Side-chain edits in a minibinder against aspartyl-tRNA amidotransferase subunit B

The site posed a problem of mixed chemistry: greasy methionines and exposed glycine backbone lay among charged side chains of both signs. A binder had to cover the nonpolar surface without depriving polar groups of partners. The target came from aspartyl-tRNA amidotransferase subunit B of Actinomycetota, and the binder was a helical protein of 94 residues.

Target sequence: MSIAERIQQDIKRAMKERDRARLGALRMINAALENARIEAGKPLSEEEEMAVLRRQLKQREESARAFREGGRPERAEAEEAEAEVVRGYLPEPLSGEEMDRLVEQAIRETGATGMKDMGAVMGRAMQLAGGRAEGRELAARVRRRLQ

Starting binder: MSLQDEFSEKIKEIMALSDEDVRVEKIAKLMRSVPKEDRKKFAETLVSYFYMRLDETGEPDESFMRKLLKKMRKLGIGEQLVSYLRIHFEAIIN

The predicted pose of the binder on its target:
């Protein structure tokens, strides 16, 4: 069962339970997945679904930080609650140490020696990460090792 | 000169052109002209180019990337390669 299908089932459940806050968050995530599917023109792979959700999570976390810094804690709390809903559909993120090991493995497996190999290393590293790490974080770690 | 080096030089030459729509068209047509078995290497080289540009300039070329993905979908470039590019372009942009 894909993440999108799980979310659609959970929307039906949230409607029956009259869980308005959860329903609102789920509908927003579903809209993001549908927009990504439309842009892709084809069904999303699980990796692509996770990437969409991870972007949604980052956006909520950044908004929450901005609202707290701007003296709006009630709006920050709303963003954090939505972030928690998104997080429920993602596997637990990799630690820094786990990311380092995967990056080192990807470099070994591809035989990479420099930045010209970045695309090949990133392809393998994202595959090994299985949606548990952001591409930008993996890229920073790969870059430090290839330079 | 390796295939990767050859692709890198062609990409750099096209990306030096001033008109964004011309750059999009030429990159997409170049990838289409590459033998199917070599297109993965071309896509990887293109991703490497944009990671290096991001490191050098601090700014993603979001407009170009979005237009290129749209053009490649129109040209019927394989789904796996388009998905690969989309994932990495999104990581570079965001």
């Amino acid at each position: 069962m894909s993440i999108a299908e799980r979310i659609q089932q959970d929307i039906k459940r949230a409607m029956k339970e009259r869980d308005r806050a959860r329903l609102g968050a789920l509908r927003m995530i579903n809209a993001a997945l549908e927009n990504a599917r439309i842009e892709a023109g084809k069904p999303l792979s699980e990796e692509e679904e996770m990437a969409v959700l991870r972007r949604q999570l980052k956006q909520r976390e950044e908004s929450a930080r901005a609202f707290r810094e701007g003296g709006r804690p009630e709006r920050a709390e709303a963003e954090e609650a939505e972030a928690e809903v998104v997080r429920g559909y993602l596997p637990e993120p990799l630690s820094g140490e786990e990311m380092d090991r995967l990056v080192e493995q990807a470099i070994r497996e591809t035989g990479a020696t420099g930045m010209k190999d970045m695309g090949a290393v990133m392809g393998r590293a994202m595959q090994l990460a299985g949606g548990r790490a952001e591409g930008r974080e993996l890229a920073a770690r790969v870059r430090r090792r290839l330079q | 000169m390796s295939l990767q080096d050859e692709f890198s030089e062609k990409i750099k030459e096209i990306m030096a052109l001033s008109d964004e729509d011309v750059r999009v068209e030429k990159i997409a047509k170049l990838m289409r002209s590459v033998p199917k078995e070599d297109r993965k290497k071309f896509a990887e080289t293109l991703v490497s180019y944009f990671y290096m540009r991001l490191d050098e300039t601090g700014e993603p070329d979001e407009s170009f990337m979005r237009k290129l993905l749209k053009k490649m979908r129109k040209l019927g470039i394989g789904e796996q390669l388009v998905s690969y590019l989309r994932i990495h372009f999104e990581a570079i942009i965001n």

All structures and outcomes here came from computational prediction, and none was measured in an assay. Each mutant was built on the running best, initially the starting binder, and compared with it.

Mutant 1. The binder with D55S and R86K was predicted to underperform the running best. Binder Asp55, in helix 3, had formed a salt bridge with target Arg143, which the neutral serine only grazed. Binder Arg86, in helix 5, had rested on target Ala40, whereas lysine found no lasting partner. Binder Arg66 also lost its salt bridge to target Glu39. Either edit could have been responsible, and neither was kept.

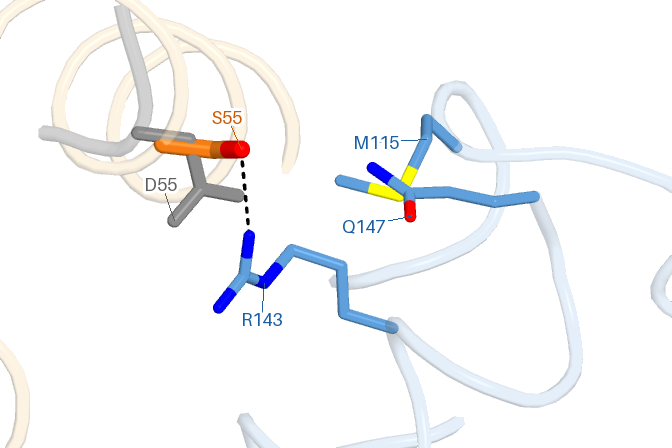
D55S beside target Met115, Arg143 and Gln147, with the old side chain gray, the new one orange and target residues blue. Only one of the repeated predictions is pictured each time, with dashes for its possible hydrogen bonds; the text goes by what most predictions agree on, which may be fewer bonds.

Mutant 2. For E79D with I93Q, predicted binding moved upward. In binder helix 5, the shorter Asp79 lay against target Lys42 as glutamate had, preserving an acid beside a base. Binder Ile93 had only brushed target Arg136, and glutamine made no stable contact. The Arg66 bridge to target Glu39 disappeared here too, so the contacts did not explain the gain. Both edits entered the running best.

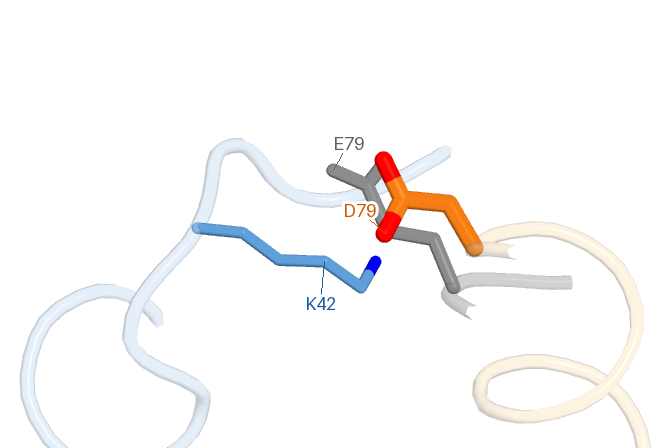
E79D beside target Lys42.

Mutant 3. Predicted affinity following S48L and Y51I turned out far lower. In binder helix 3, Ser48 had hydrogen-bonded to the backbone of target Lys116, Met118 and Gly119, while Tyr51 covered target Met118, Met122 and Ala139. The mutant could not be placed reliably on the target. Leucine offered no hydroxyl and isoleucine no broad ring, and either loss might have mattered.

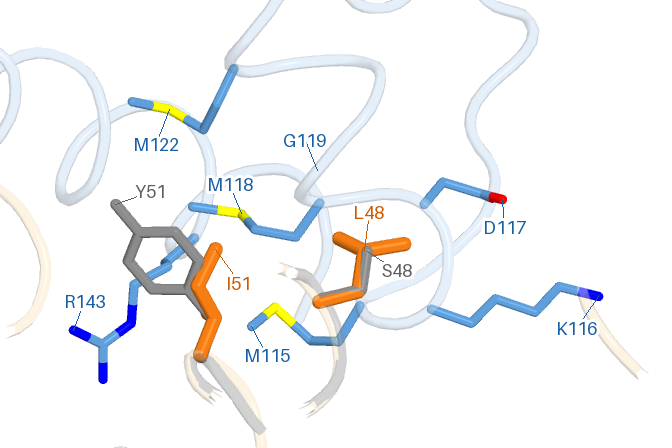
S48L and Y51I laid onto the earlier design's pose, near target Lys116, Met118, Gly119 and Met122.

Mutant 4. The E44Q and M52L form was predicted to grip the target far less tightly. In binder helix 3, Gln44 covered target Gly119 and Ala120 just as glutamate had. Binder Leu52 still touched target Met115 but lacked methionine's contact with target Lys116. These small differences did not account for so large a drop.

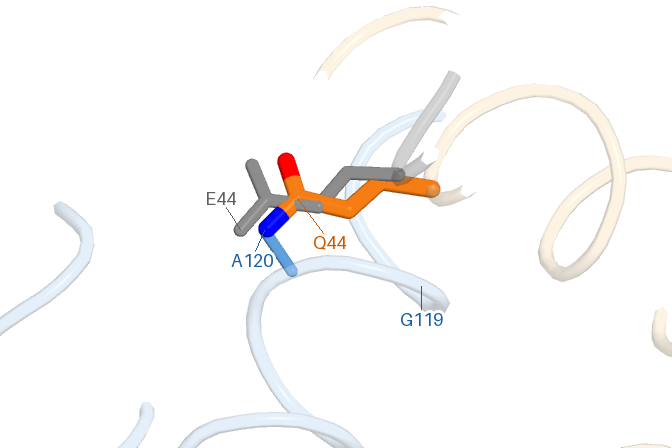
E44Q beside target Gly119 and Ala120.

Mutant 5. Compared with the running best, the binder carrying S48D and S83A showed a large loss of predicted affinity. No dependable binding geometry emerged. Binder Asp48 could not donate hydrogen bonds to the target backbone as serine could, and its charge was probably costly to bury. Binder Ala83, in helix 5, lacked the hydroxyl that had bonded to target Lys42 and Glu48.

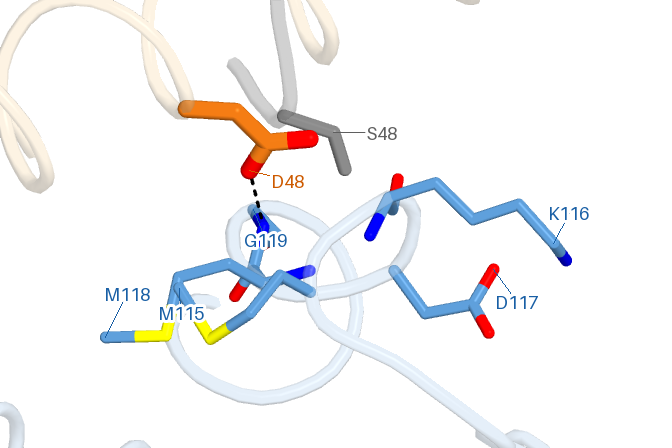
S48D beside the target stretch from Met115 to Gly119.

Mutant 6. The binder with Q4H and S48N was predicted to fall far short of the running best. In binder helix 1, Gln4 had hydrogen-bonded to target Asp117 and the Lys116 backbone; histidine merely leaned on Lys116. Binder Asn48 kept backbone bonds to target Lys116 and Gly119 but not Met118. Binder Glu44 and Val47 lost their packing on target Gly119, suggesting that the larger amide may have pushed helix 3 away, despite new contacts elsewhere.

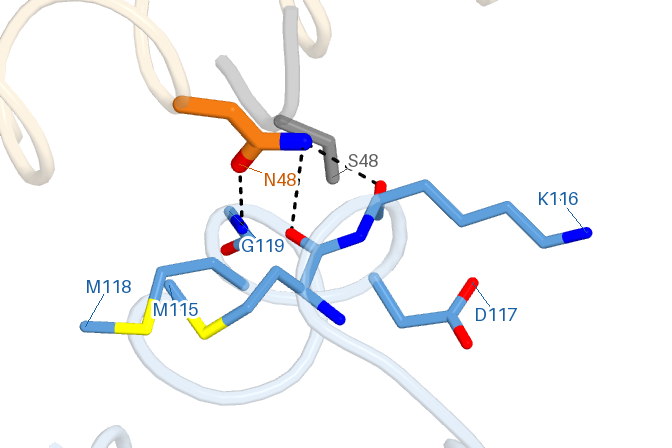
S48N beside target Lys116, Met118 and Gly119.

Mutant 7. With L54E and H88L, predicted binding rose. In binder helix 5, His88 had lain on target Met122 and Met126; leucine sat on Met122 and Gly123, plausibly a better match for that nonpolar surface. Binder Leu54 had barely reached target Arg143, and glutamate made no persistent contact, though it brought negative charge nearby. Elsewhere, binder Glu62 gained a salt bridge to target Arg55, and the binder's Tyr51 backbone bonded to target Arg143. Both edits were carried forward.

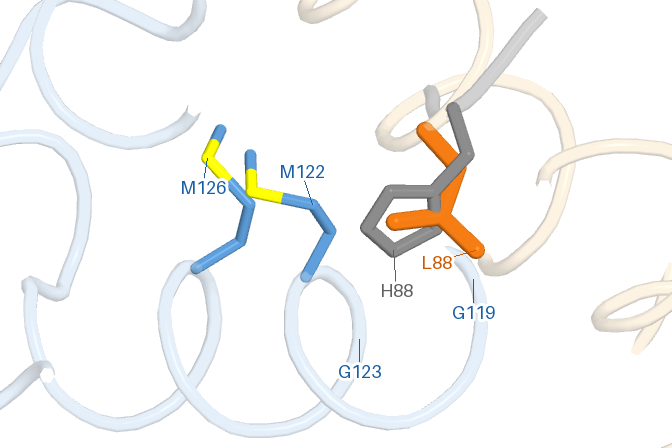
H88L beside target Met122, Gly123 and Met126.

Mutant 8. Modelled affinity after Y51H and D79F came out lower. The smaller, more polar binder His51 touched target Met118 and hydrogen-bonded to Arg143, but left Met122 and Ala139 uncovered. Binder Phe79 lay on target Ala40 instead of Lys42. The whole binder shifted, losing the Glu62 salt bridge and bringing its Arg86 near the like charge of target Arg55.

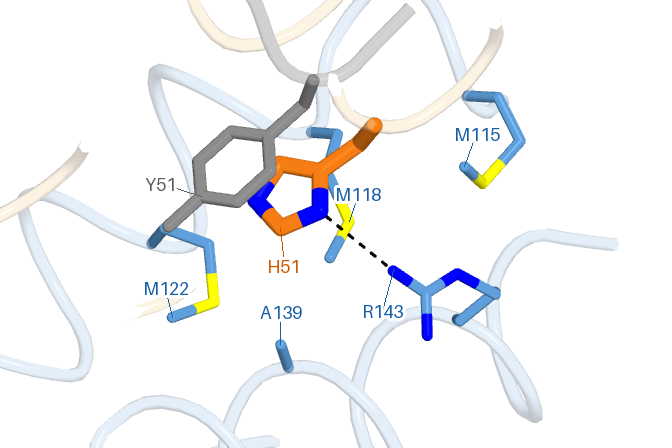
Y51H beside target Met118, Met122, Ala139 and Arg143.

Mutant 9. The E62Q and I87L form was expected to grip the target about as tightly as the running best. Neutralizing binder Glu62, in helix 4, removed its bridge to target Arg55. Binder Leu87, in helix 5, kept isoleucine's packing on target Glu47 and Glu48 but not Met126. The lost contacts were apparently dispensable or offset, and the running best stood.

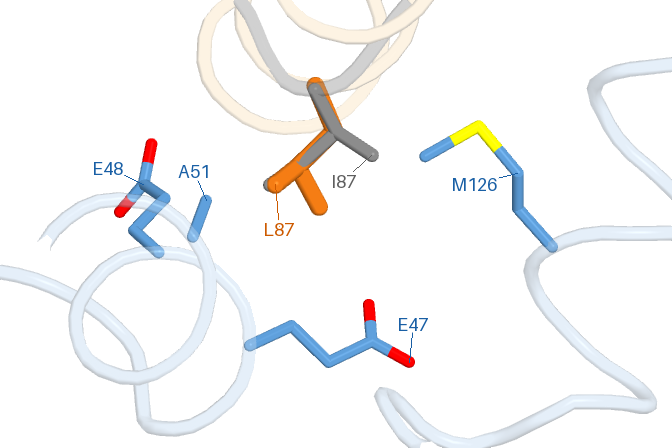
I87L beside target Glu47, Glu48, Ala51 and Met126.

Mutant 10. Relative to the running best, the binder carrying E44H and M52E showed essentially no change in predicted affinity. Binder His44 still covered target Gly119 and Ala120, and binder Glu52 touched target Met115 but not Lys116. These contacts resembled those of mutant 4, leaving the different outcomes unexplained. Neither edit was retained.

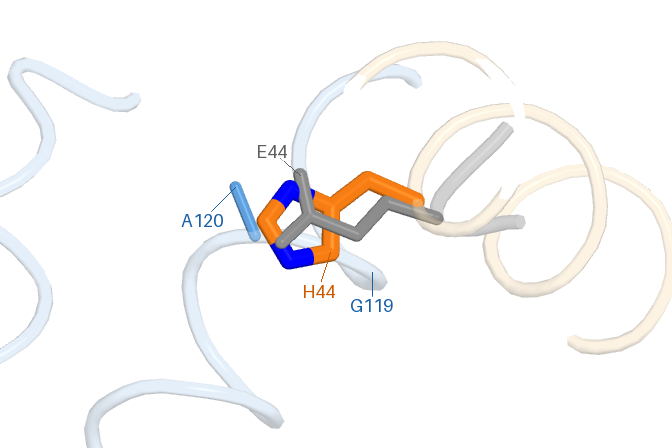
E44H beside target Gly119 and Ala120.

Mutant 11. The binder with Y51F and L88A was predicted to underperform the running best. Binder Phe51 preserved the ring's packing on target Met118, Met122 and Ala139, though the backbone bond to target Arg143 gave way to packing. Binder Ala88 lost target Met122 and Gly123, scarcely reaching Met126, and the Glu62 bridge also went. Lost bulk at position 88 was a plausible cause, but was not separable from the missing tyrosine hydroxyl.

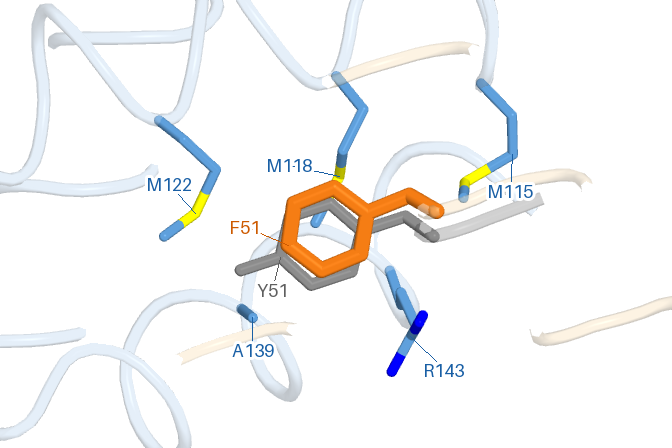
Y51F beside target Met118, Met122, Ala139 and Arg143.

Mutant 12. For S48K with A91S, predicted binding moved sharply downward. The mutant had no trustworthy placement. Binder Lys48 put a long, charged chain where serine had nestled against the target backbone, next to target Lys116. Binder Ser91, in helix 5, added polarity where alanine had touched target Met126. Every replacement of Ser48 had now fared much worse, consistent with a cramped polar site, although each came with a second edit.

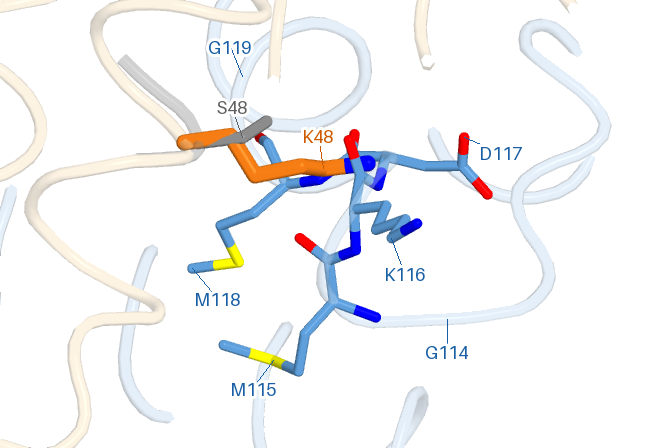
S48K laid onto the earlier design's pose, near target Gly114 through Gly119.

Mutant 13. Computed affinity following D55E and E62Q turned out about the same. Binder Asp55 by now only skimmed target Arg143, and the longer glutamate secured no contact. Binder Gln62 again gave up the bridge to target Arg55 without evident cost, suggesting that this ion pair contributed little. The running best was unchanged.

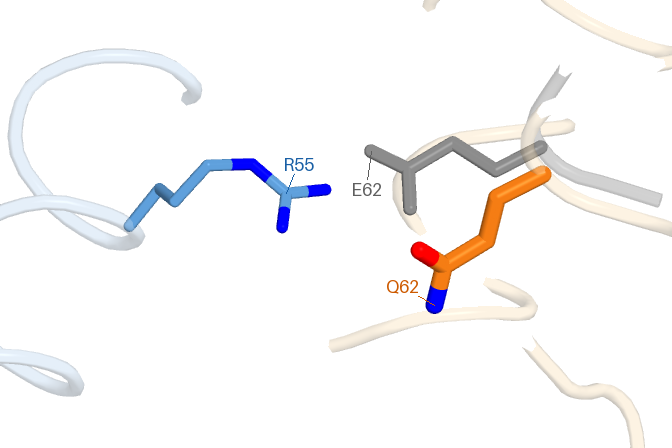
E62Q beside target Arg55.

Mutant 14. The Y51D and A91T form was predicted to hold the target far more weakly. No reliable complex was obtained. Binder Asp51 replaced the ring on target Met118, Met122 and Ala139 with a small charged group, probably ill suited to that greasy patch. Binder Thr91 added a polar branch beside target Met126 and may have shared the blame.

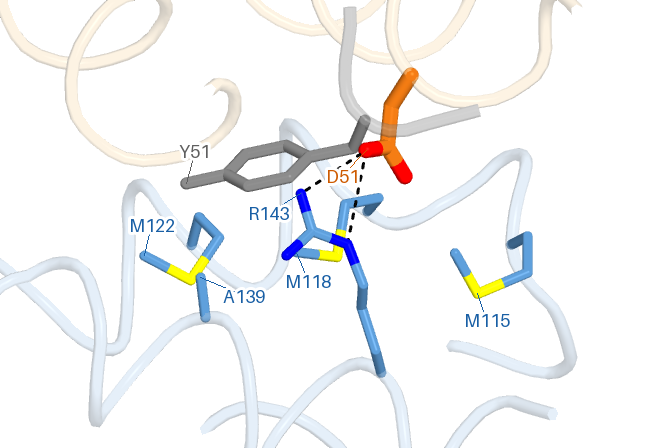
Y51D beside target Met118, Met122, Ala139 and Arg143.

Mutant 15. Against the running best, the binder carrying I87L and E90D showed a gain in predicted affinity. Binder Leu87 packed on target Glu47 and Glu48 as in mutant 9. Binder Asp90, in helix 5, held glutamate's salt bridge to target Arg55 with a shorter, less flexible chain, and the binder's Ile92 backbone gained a bond to target Arg136. Because I87L had brought no gain alongside E62Q, E90D was the likelier contributor, though it was never tested alone. Both edits were kept.

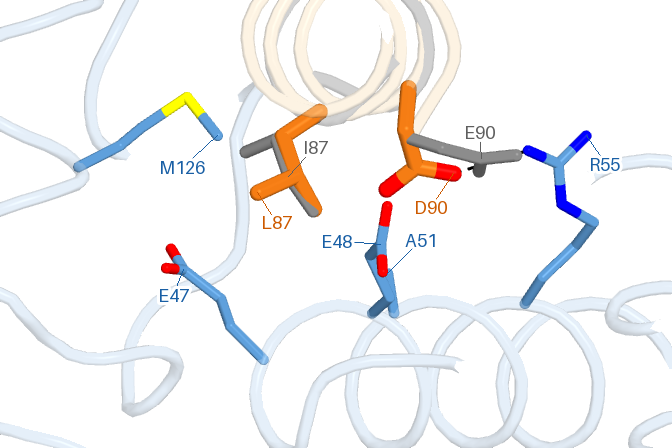
I87L and E90D beside target Glu47, Glu48, Ala51, Arg55 and Met126.

Mutant 15 was the overall best, carrying L54E, E79D, I87L, H88L, E90D and I93Q. It was predicted to bind far better than the starting design, with a confidently modelled interface.

Final binder: MSLQDEFSEKIKEIMALSDEDVRVEKIAKLMRSVPKEDRKKFAETLVSYFYMREDETGEPDESFMRKLLKKMRKLGIGDQLVSYLRLLFDAIQN

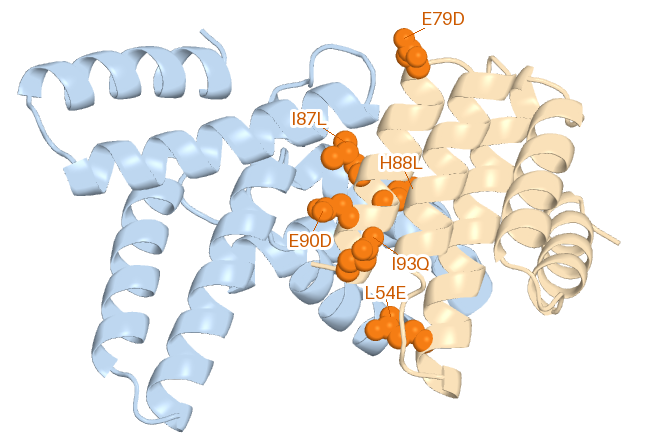
The final complex, with the target pale blue, the binder pale orange and side chains that differ from the start as orange spheres.

The predictions favored an interface carried by binder helices 3 and 5, with the caveat that all edits came in pairs. Position 48 appeared to need a small hydrogen-bond donor, serine, against the backbone of target Lys116, Met118 and Gly119, supported by binder Gln4. Target Met118, Met122 and Ala139 were best covered by tyrosine at 51, with leucine at 88 also on Met122 and alanine at 91 on Met126. Around this core, the best design set binder acids against target bases: Glu54 and Asp55 with Arg143, Asp79 with Lys42, and Asp90 with Arg55. Binder Ser83 bonded to target Lys42 and Glu48. The changes to avoid, on these predictions, were bulk or charge at 48, loss of the tyrosine at 51, shrinking position 88, and perhaps polar groups at 91.